# Side-chain changes in a minibinder against a ketosteroid isomerase-like protein

The target is a bacterial ketosteroid isomerase-like protein.

Target sequence: MEIERTLRELTDRQAITDLIHAYCERFDRNDPEGVAALFTPDAVIDYNPDTPNILGADMASTIAVGLRDLFAASSHHVSNVMITLEGEDEAQSLCYIDAWHRYRDGSPDGFLWGRYLNRYRRTADGWRITRLLLQGAGTIDFHRERMHGIGRA

Starting binder sequence: MSYVEKFNKLFDRLINEELSAKENNKIFKEAYKAVKKLEKESKSPEAKKEVLKMIRSLGERFPFP

Backbone model:
Amino acid sequence: MEIERTLRELTDRQAITDLIHAYCERFDRNDPEGVAALFTPDAVIDYNPDTPNILGADMASTIAVGLRDLFAASSHHVSNVMITLEGEDEAQSLCYIDAWHRYRDGSPDGFLWGRYLNRYRRTADGWRITRLLLQGAGTIDFHRERMHGIGRA
Amino acid sequence: MSYVEKFNKLFDRLINEELSAKENNKIFKEAYKAVKKLEKESKSPEAKKEVLKMIRSLGERFPFP
Repeated sequence: MEIERTLRELTDRQAITDLIHAYCERFDRNDPEGVAALFTPDAVIDYNPDTPNILGADMASTIAVGLRDLFAASSHHVSNVMITLEGEDEAQSLCYIDAWHRYRDGSPDGFLWGRYLNRYRRTADGWRITRLLLQGAGTIDFHRERMHGIGRA
Repeated sequence: MSYVEKFNKLFDRLINEELSAKENNKIFKEAYKAVKKLEKESKSPEAKKEVLKMIRSLGERFPFP
């Protein structure tokens, strides 16, 4: 029983980590439908404080604007991954994100240093993201004017 | 109304109105459809550059990672 619980928890942590890595890889591969598949339809995606949140059901069509028409290339790297399991079927995570973007309009390459605060739920089809919050530590020439802060004093 | 006028009216709503997430996503999709039609109509480098500016404006108001 103790060993079985430990194996389940390790497997769950790996599955959640795989979601985080898949998010980055699918974004960078220009796969908006593949990114959206990582979320539940009722997921809440919060990329900045100035606009309404994106719903999971609208994720693919919303991000396609950036992925297909605004970005010529991107590279997303996550690190410092911290996962908290909340019972058997829910979890949350914090990770750091370094993102580089090249824009189609000839603007200077954009840089973002930030964090993702995510929530997850075990579904019939496996773990899925139910909330994503992007916090910005800083940017250079990034395409977004305002971001949620990280709470630094 | 031209697709330029349609985009400008829809974009103005996105930046000036208090919209629910559902309403915002609907208007965002309509604005994107308008700019894609302008993209298909654009023939000159200058017109294509203007379309990219409109796409950039959507991206700056509706954030992407």

All structures, and all verdicts on whether a change helps, harms or preserves binding, are computed rather than measured.

## Helix 2 and the C-terminal loop

Against the starting design, N24W likely ties on binding. In binder helix 2, Asn24 rests against target Pro52, and the larger tryptophan also reaches Thr51. Binder Asn25 meanwhile loses its hydrogen bond to target Asp58, which may offset the gain. The starting design remains the running best.

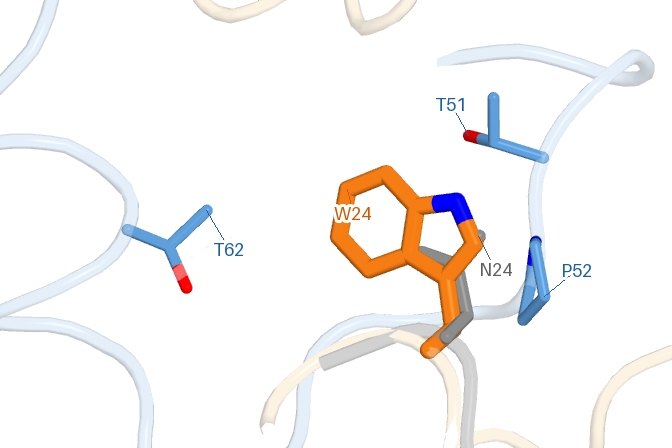
N24W near target Thr51, Pro52 and Thr62, with the old side chain gray, the new one orange and target residues blue. Only one of the repeated predictions is pictured each time, with dashes for its possible hydrogen bonds; a bond that most other predictions lack is treated as absent in the text.

Judged against the running best, the P63G variant's predicted hold on the target is far firmer. The binder's loop proline contacts target Tyr47, Asn48 and Arg144, whereas glycine only grazes the surface. Elsewhere, binder Ala21, Asn25 and Lys29 gain contacts with target Leu55, Asn53 and Ser61, respectively. Removing the rigid ring may free the backbone and let the whole binder seat better. The change is kept.

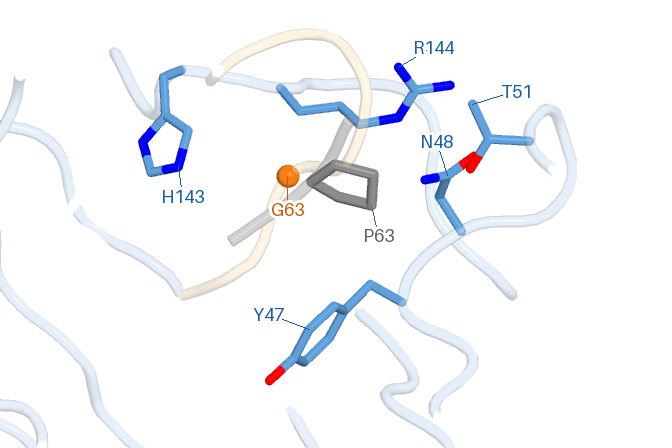
P63G among target Tyr47, Asn48, His143 and Arg144.

A21I is predicted to weaken the interaction with the target greatly. Binder Ala21 touches target Leu55, and isoleucine adds Asn53, but binder Asn25 loses its hydrogen bond to the Asn53 backbone. The branched side chain is probably too bulky for this part of helix 2. Alanine stays.

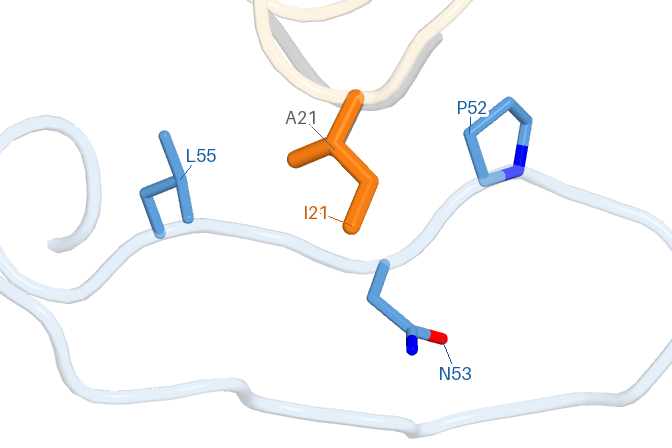
A21I beside target Pro52, Asn53 and Leu55.

Relative to the running best, P65A strengthens the modelled association. The binder's terminal proline lies against target Tyr47, Leu112, Tyr116, Leu134 and Phe142. Alanine keeps only Phe142 as a packing partner, and the backbone hydrogen bonds move from target His76 and His101 to Tyr23 and Tyr116. Better placement of the polar chain end may outweigh the lost packing. The change is carried forward.

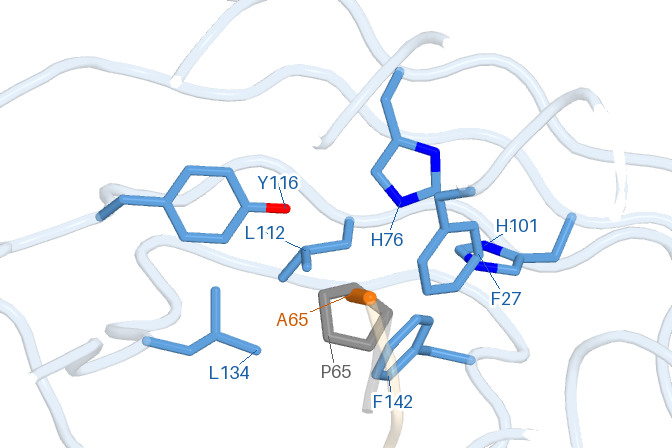
P65A among target His76, His101, Tyr116 and Phe142.

## Helix 1, helix 3 and the adjoining loop

Against the running best, K6E likely ties on binding. Neither lysine nor glutamate at this site in binder helix 1 makes lasting contact with the target, which probably explains why reversing the charge matters little. Lysine stays.

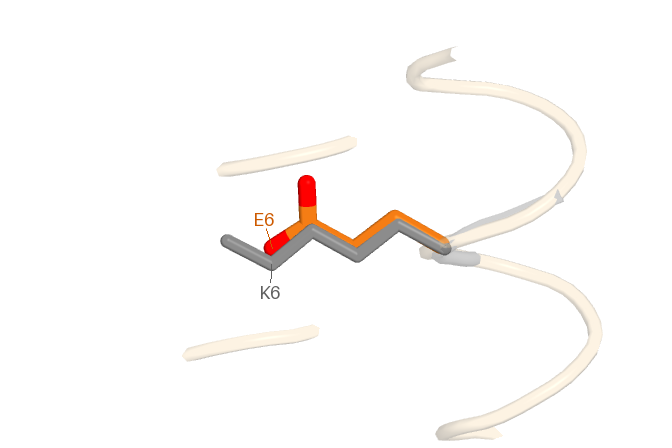
K6E, with no target residue close enough to be drawn.

The F64M variant's computed hold is neither firmer nor looser than that of the running best. In the binder's loop, Phe64 sits in a largely hydrophobic pocket. Methionine retains target Tyr47, Ile63 and Phe71 and the backbone hydrogen bond to His143, but gives up Phe27, Ile54, Thr62 and Gly66. A flexible nonpolar chain apparently fills enough of the space. The change is not adopted.

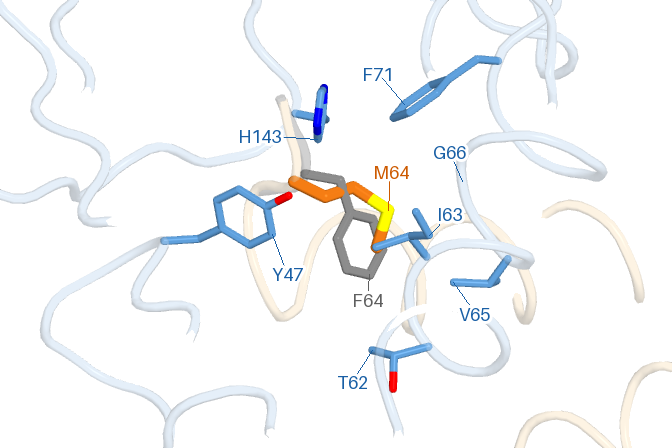
F64M among target Tyr47, Ile63, Phe71 and His143.

E60Y is expected to weaken the interaction. In binder helix 3, Glu60 hydrogen bonds through its backbone to target Arg144. Tyrosine instead leans on His143 and Arg144 and bonds to the target backbone at Glu145. Binder Arg56 loses target His143, and binder Arg61 loses its bond to target Thr51. F64M sheds those same contacts without penalty, so they do not fully explain the result. Glutamate stays.

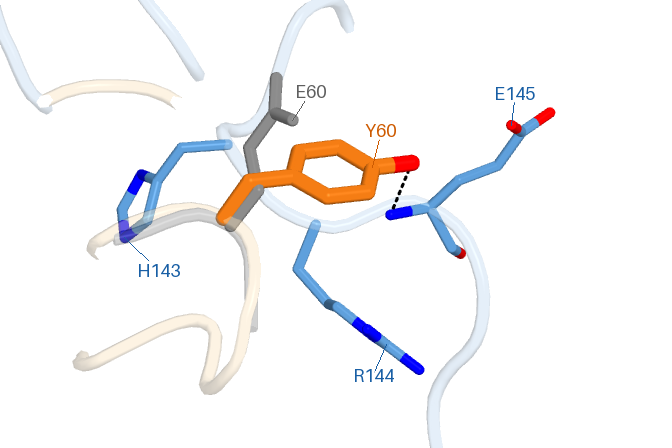
E60Y beside target His143, Arg144 and Glu145.

Relative to the running best, A65Y sharply weakens the predicted association. Tyrosine keeps the terminal alanine's partners and adds target Tyr47, His76, Leu134, His143 and Arg144. However, binder Arg61 loses its backbone hydrogen bonds to target Asn48 and Thr51, suggesting that making room for the ring displaces the preceding segment. The change is dropped.

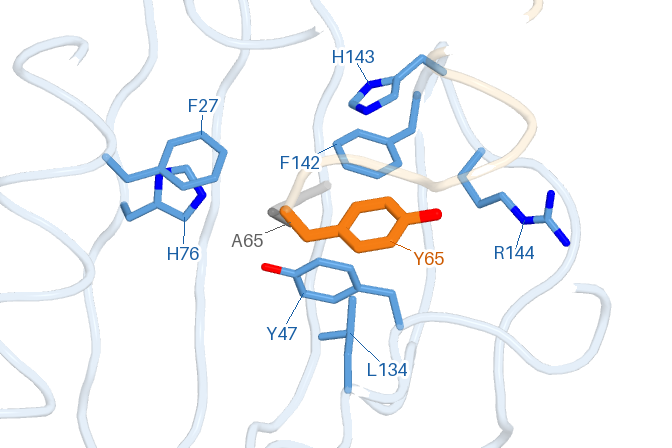
A65Y among target Tyr47, His76, Leu134 and Phe142.

Against the running best, I55V likely ties on binding. Both side chains reach from binder helix 3 to target Asp69 and Leu70, so isoleucine's extra carbon appears dispensable. The running best is unchanged.

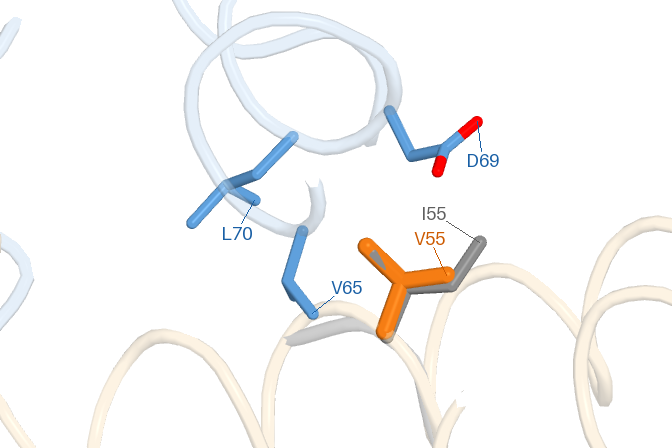
I55V near target Val65, Asp69 and Leu70.

Judged against the running best, the G63I variant's modelled hold is far looser. Isoleucine presses against target Phe142, His143 and Arg144, which glycine only brushes. Binder Arg61 and Phe62, however, lose backbone hydrogen bonds to target Arg144 and Asn48, respectively. With proline and isoleucine both faring much worse, the loop seems to need glycine's small size or backbone freedom. Glycine stays.

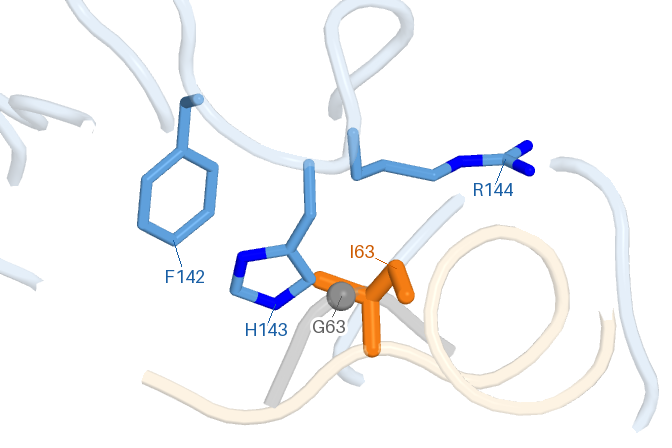
G63I beside target Phe142, His143 and Arg144.

## The contact faces of helices 2 and 3

L52R is predicted to leave the strength of the interaction about the same. Binder Leu52 meets target Arg104 and Asp105, while arginine touches only Asp105. No salt bridge appears despite the opposite charges, which may be why nothing is gained. Leucine stays.

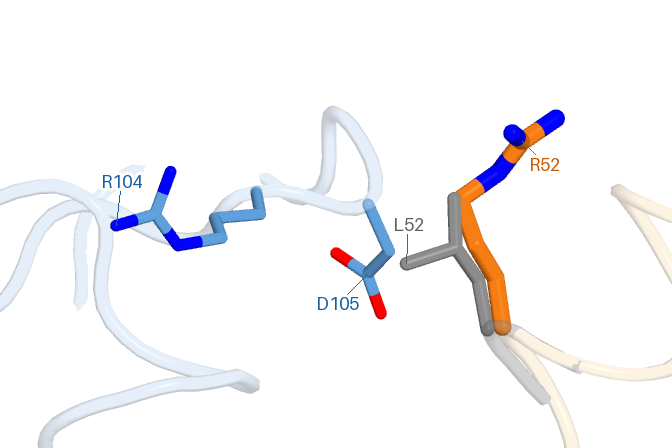
L52R beside target Arg104 and Asp105.

Relative to the running best, R61Y strengthens the computed association. Tyrosine keeps arginine's contact with target Thr51 and its backbone hydrogen bond to Arg144, but loses the bonds to Asn48 and Thr51. Binder Asn25 gains a hydrogen bond to the target backbone at Leu55, binder Glu60 meets target His143, and binder Phe64 trades target Phe27 for Val65. The benefit may come from these wider adjustments, or from a flat ring resting better against Thr51. The change is kept.

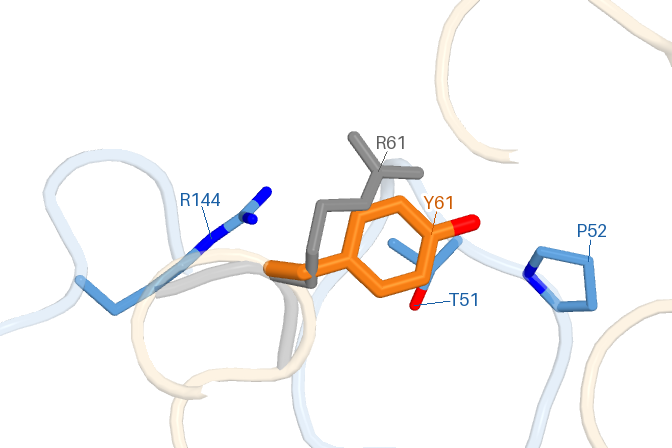
R61Y near target Thr51, Pro52 and Arg144.

Against the running best, Y32L likely loses on binding. In binder helix 2, Tyr32 covers target Ala64, Val65 and Asp69, and hydrogen bonds to Asp69 and the Ala64 backbone. Leucine keeps only Val65, presumably because it lacks both the reach and the hydroxyl. Tyrosine stays.

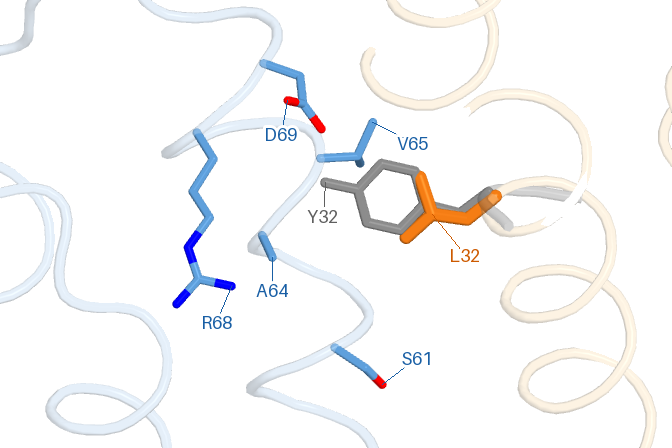
Y32L facing target Ala64, Val65 and Asp69.

The E60R variant's expected hold is neither firmer nor looser than that of the running best. Either residue touches target His143 and bonds through its backbone to Arg144. This binder position appears indifferent to the sign of the charge, and may accept flexible chains more readily than tyrosine's ring. Glutamate is retained.

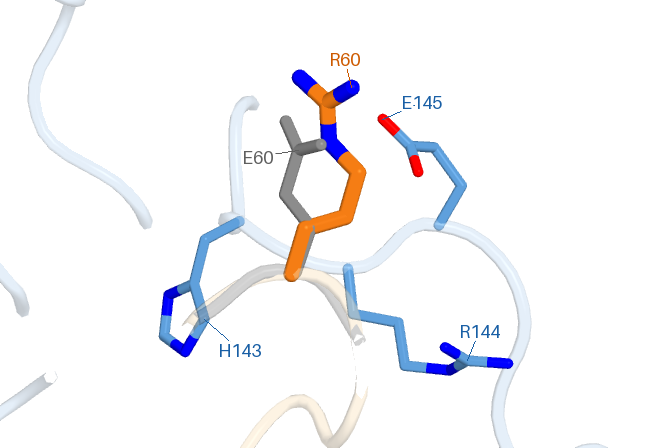
E60R beside target His143, Arg144 and Glu145.

F28V is predicted to weaken the interaction. Binder Phe28 lies across Thr62 and Val65 on a target helix, whereas valine scarcely reaches Thr62. Binder Asn25 and Tyr32 also lose hydrogen bonds to the target backbone, so the ring probably both covers nonpolar surface and steadies helix 2. The change is dropped.

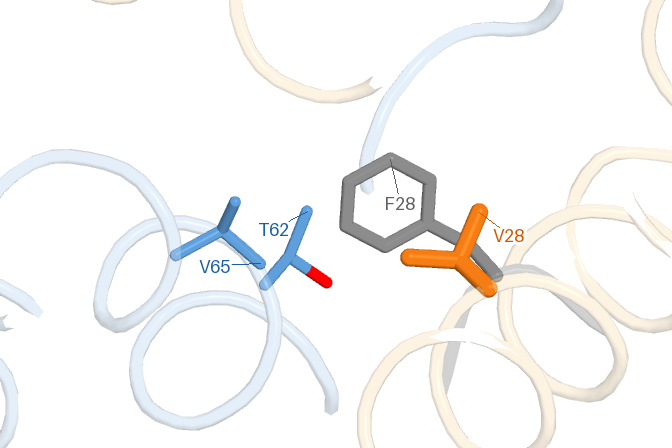
F28V facing target Thr62 and Val65.

Relative to the running best, L52M does not appreciably alter the modelled association. Binder Leu52 now touches only target Asp105, and methionine adds Arg104. Extra contact with this charged loop seems to count for little, and leucine stays.

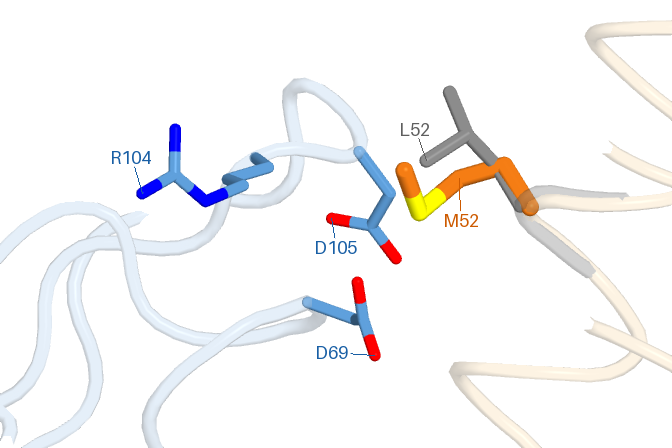
L52M near target Asp69, Arg104 and Asp105.

Against the running best, A21S likely ties on binding. Serine preserves alanine's contact with target Leu55 and adds a hydrogen bond to the Asn53 backbone, perhaps only repaying the cost of taking its hydroxyl out of water. Alongside A21I, this suggests that small size is what matters here. Alanine is retained.

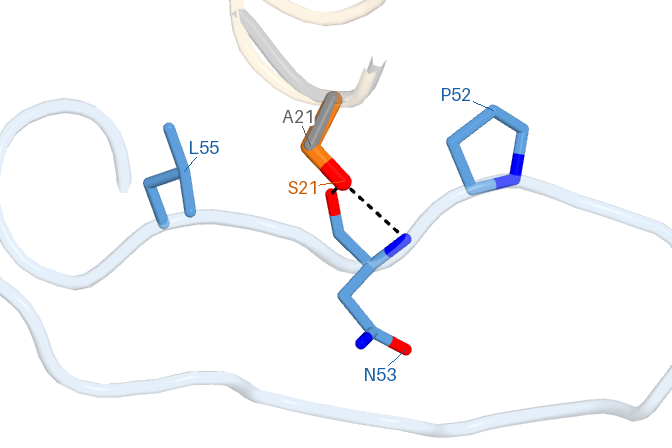
A21S beside target Pro52, Asn53 and Leu55.

Judged against the running best, the I55Y variant's predicted hold is about the same. Tyrosine keeps isoleucine's contact with target Asp69 but loses Leu70. Since valine also ties, this binder position appears tolerant of size. The change is not adopted.

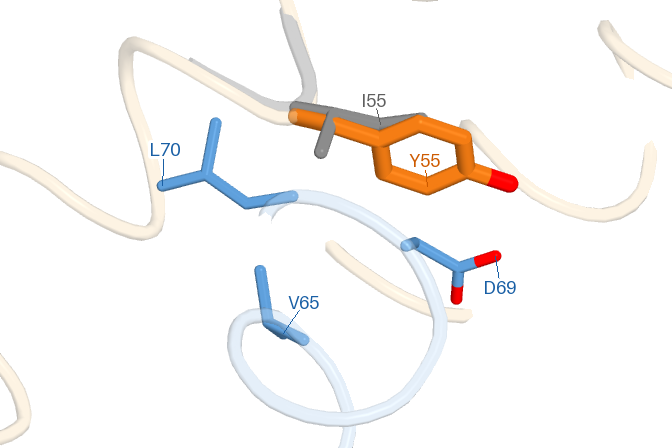
I55Y near target Val65, Asp69 and Leu70.

## The whole interface

The best design overall carries R61Y+P63G+P65A. It is predicted to bind far better than the starting design, and its interface is modelled with confidence.

Final binder sequence: MSYVEKFNKLFDRLINEELSAKENNKIFKEAYKAVKKLEKESKSPEAKKEVLKMIRSLGEYFGFA

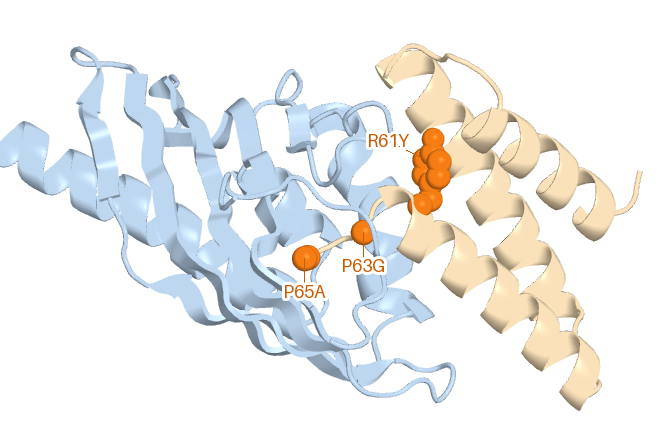
The final complex, with the target pale blue, the binder pale orange and the side chains changed by R61Y+P63G+P65A as orange spheres.

The predictions favor a binder whose C-terminal segment combines large packing groups with small residues. That means tyrosine at 61 against target Thr51, glycine at 63, phenylalanine or methionine at 64 among target Tyr47, Ile63 and Phe71, and alanine at 65. The backbone of this segment hydrogen bonds to target Tyr23, Asn48, Tyr116, His143 and Arg144.

On binder helix 2, they favor a small residue at 21, a large hydrophobic ring at 28 and a hydrogen-bonding tyrosine at 32. Binder Lys29, Lys36 and Arg56 form modelled salt bridges with target Asp58, Asp69 and Asp105, respectively, although no trial tests their worth. Binder positions 6, 52 and 55 tolerate the changes tried, and 60 accepts either charge.

The predictions disfavor isoleucine at 21, smaller aliphatic residues at 28 and 32, tyrosine at 60, and proline or bulky side chains at 63 and 65. At those loop positions, the side chain that touches more of the target gives the weaker predicted binding.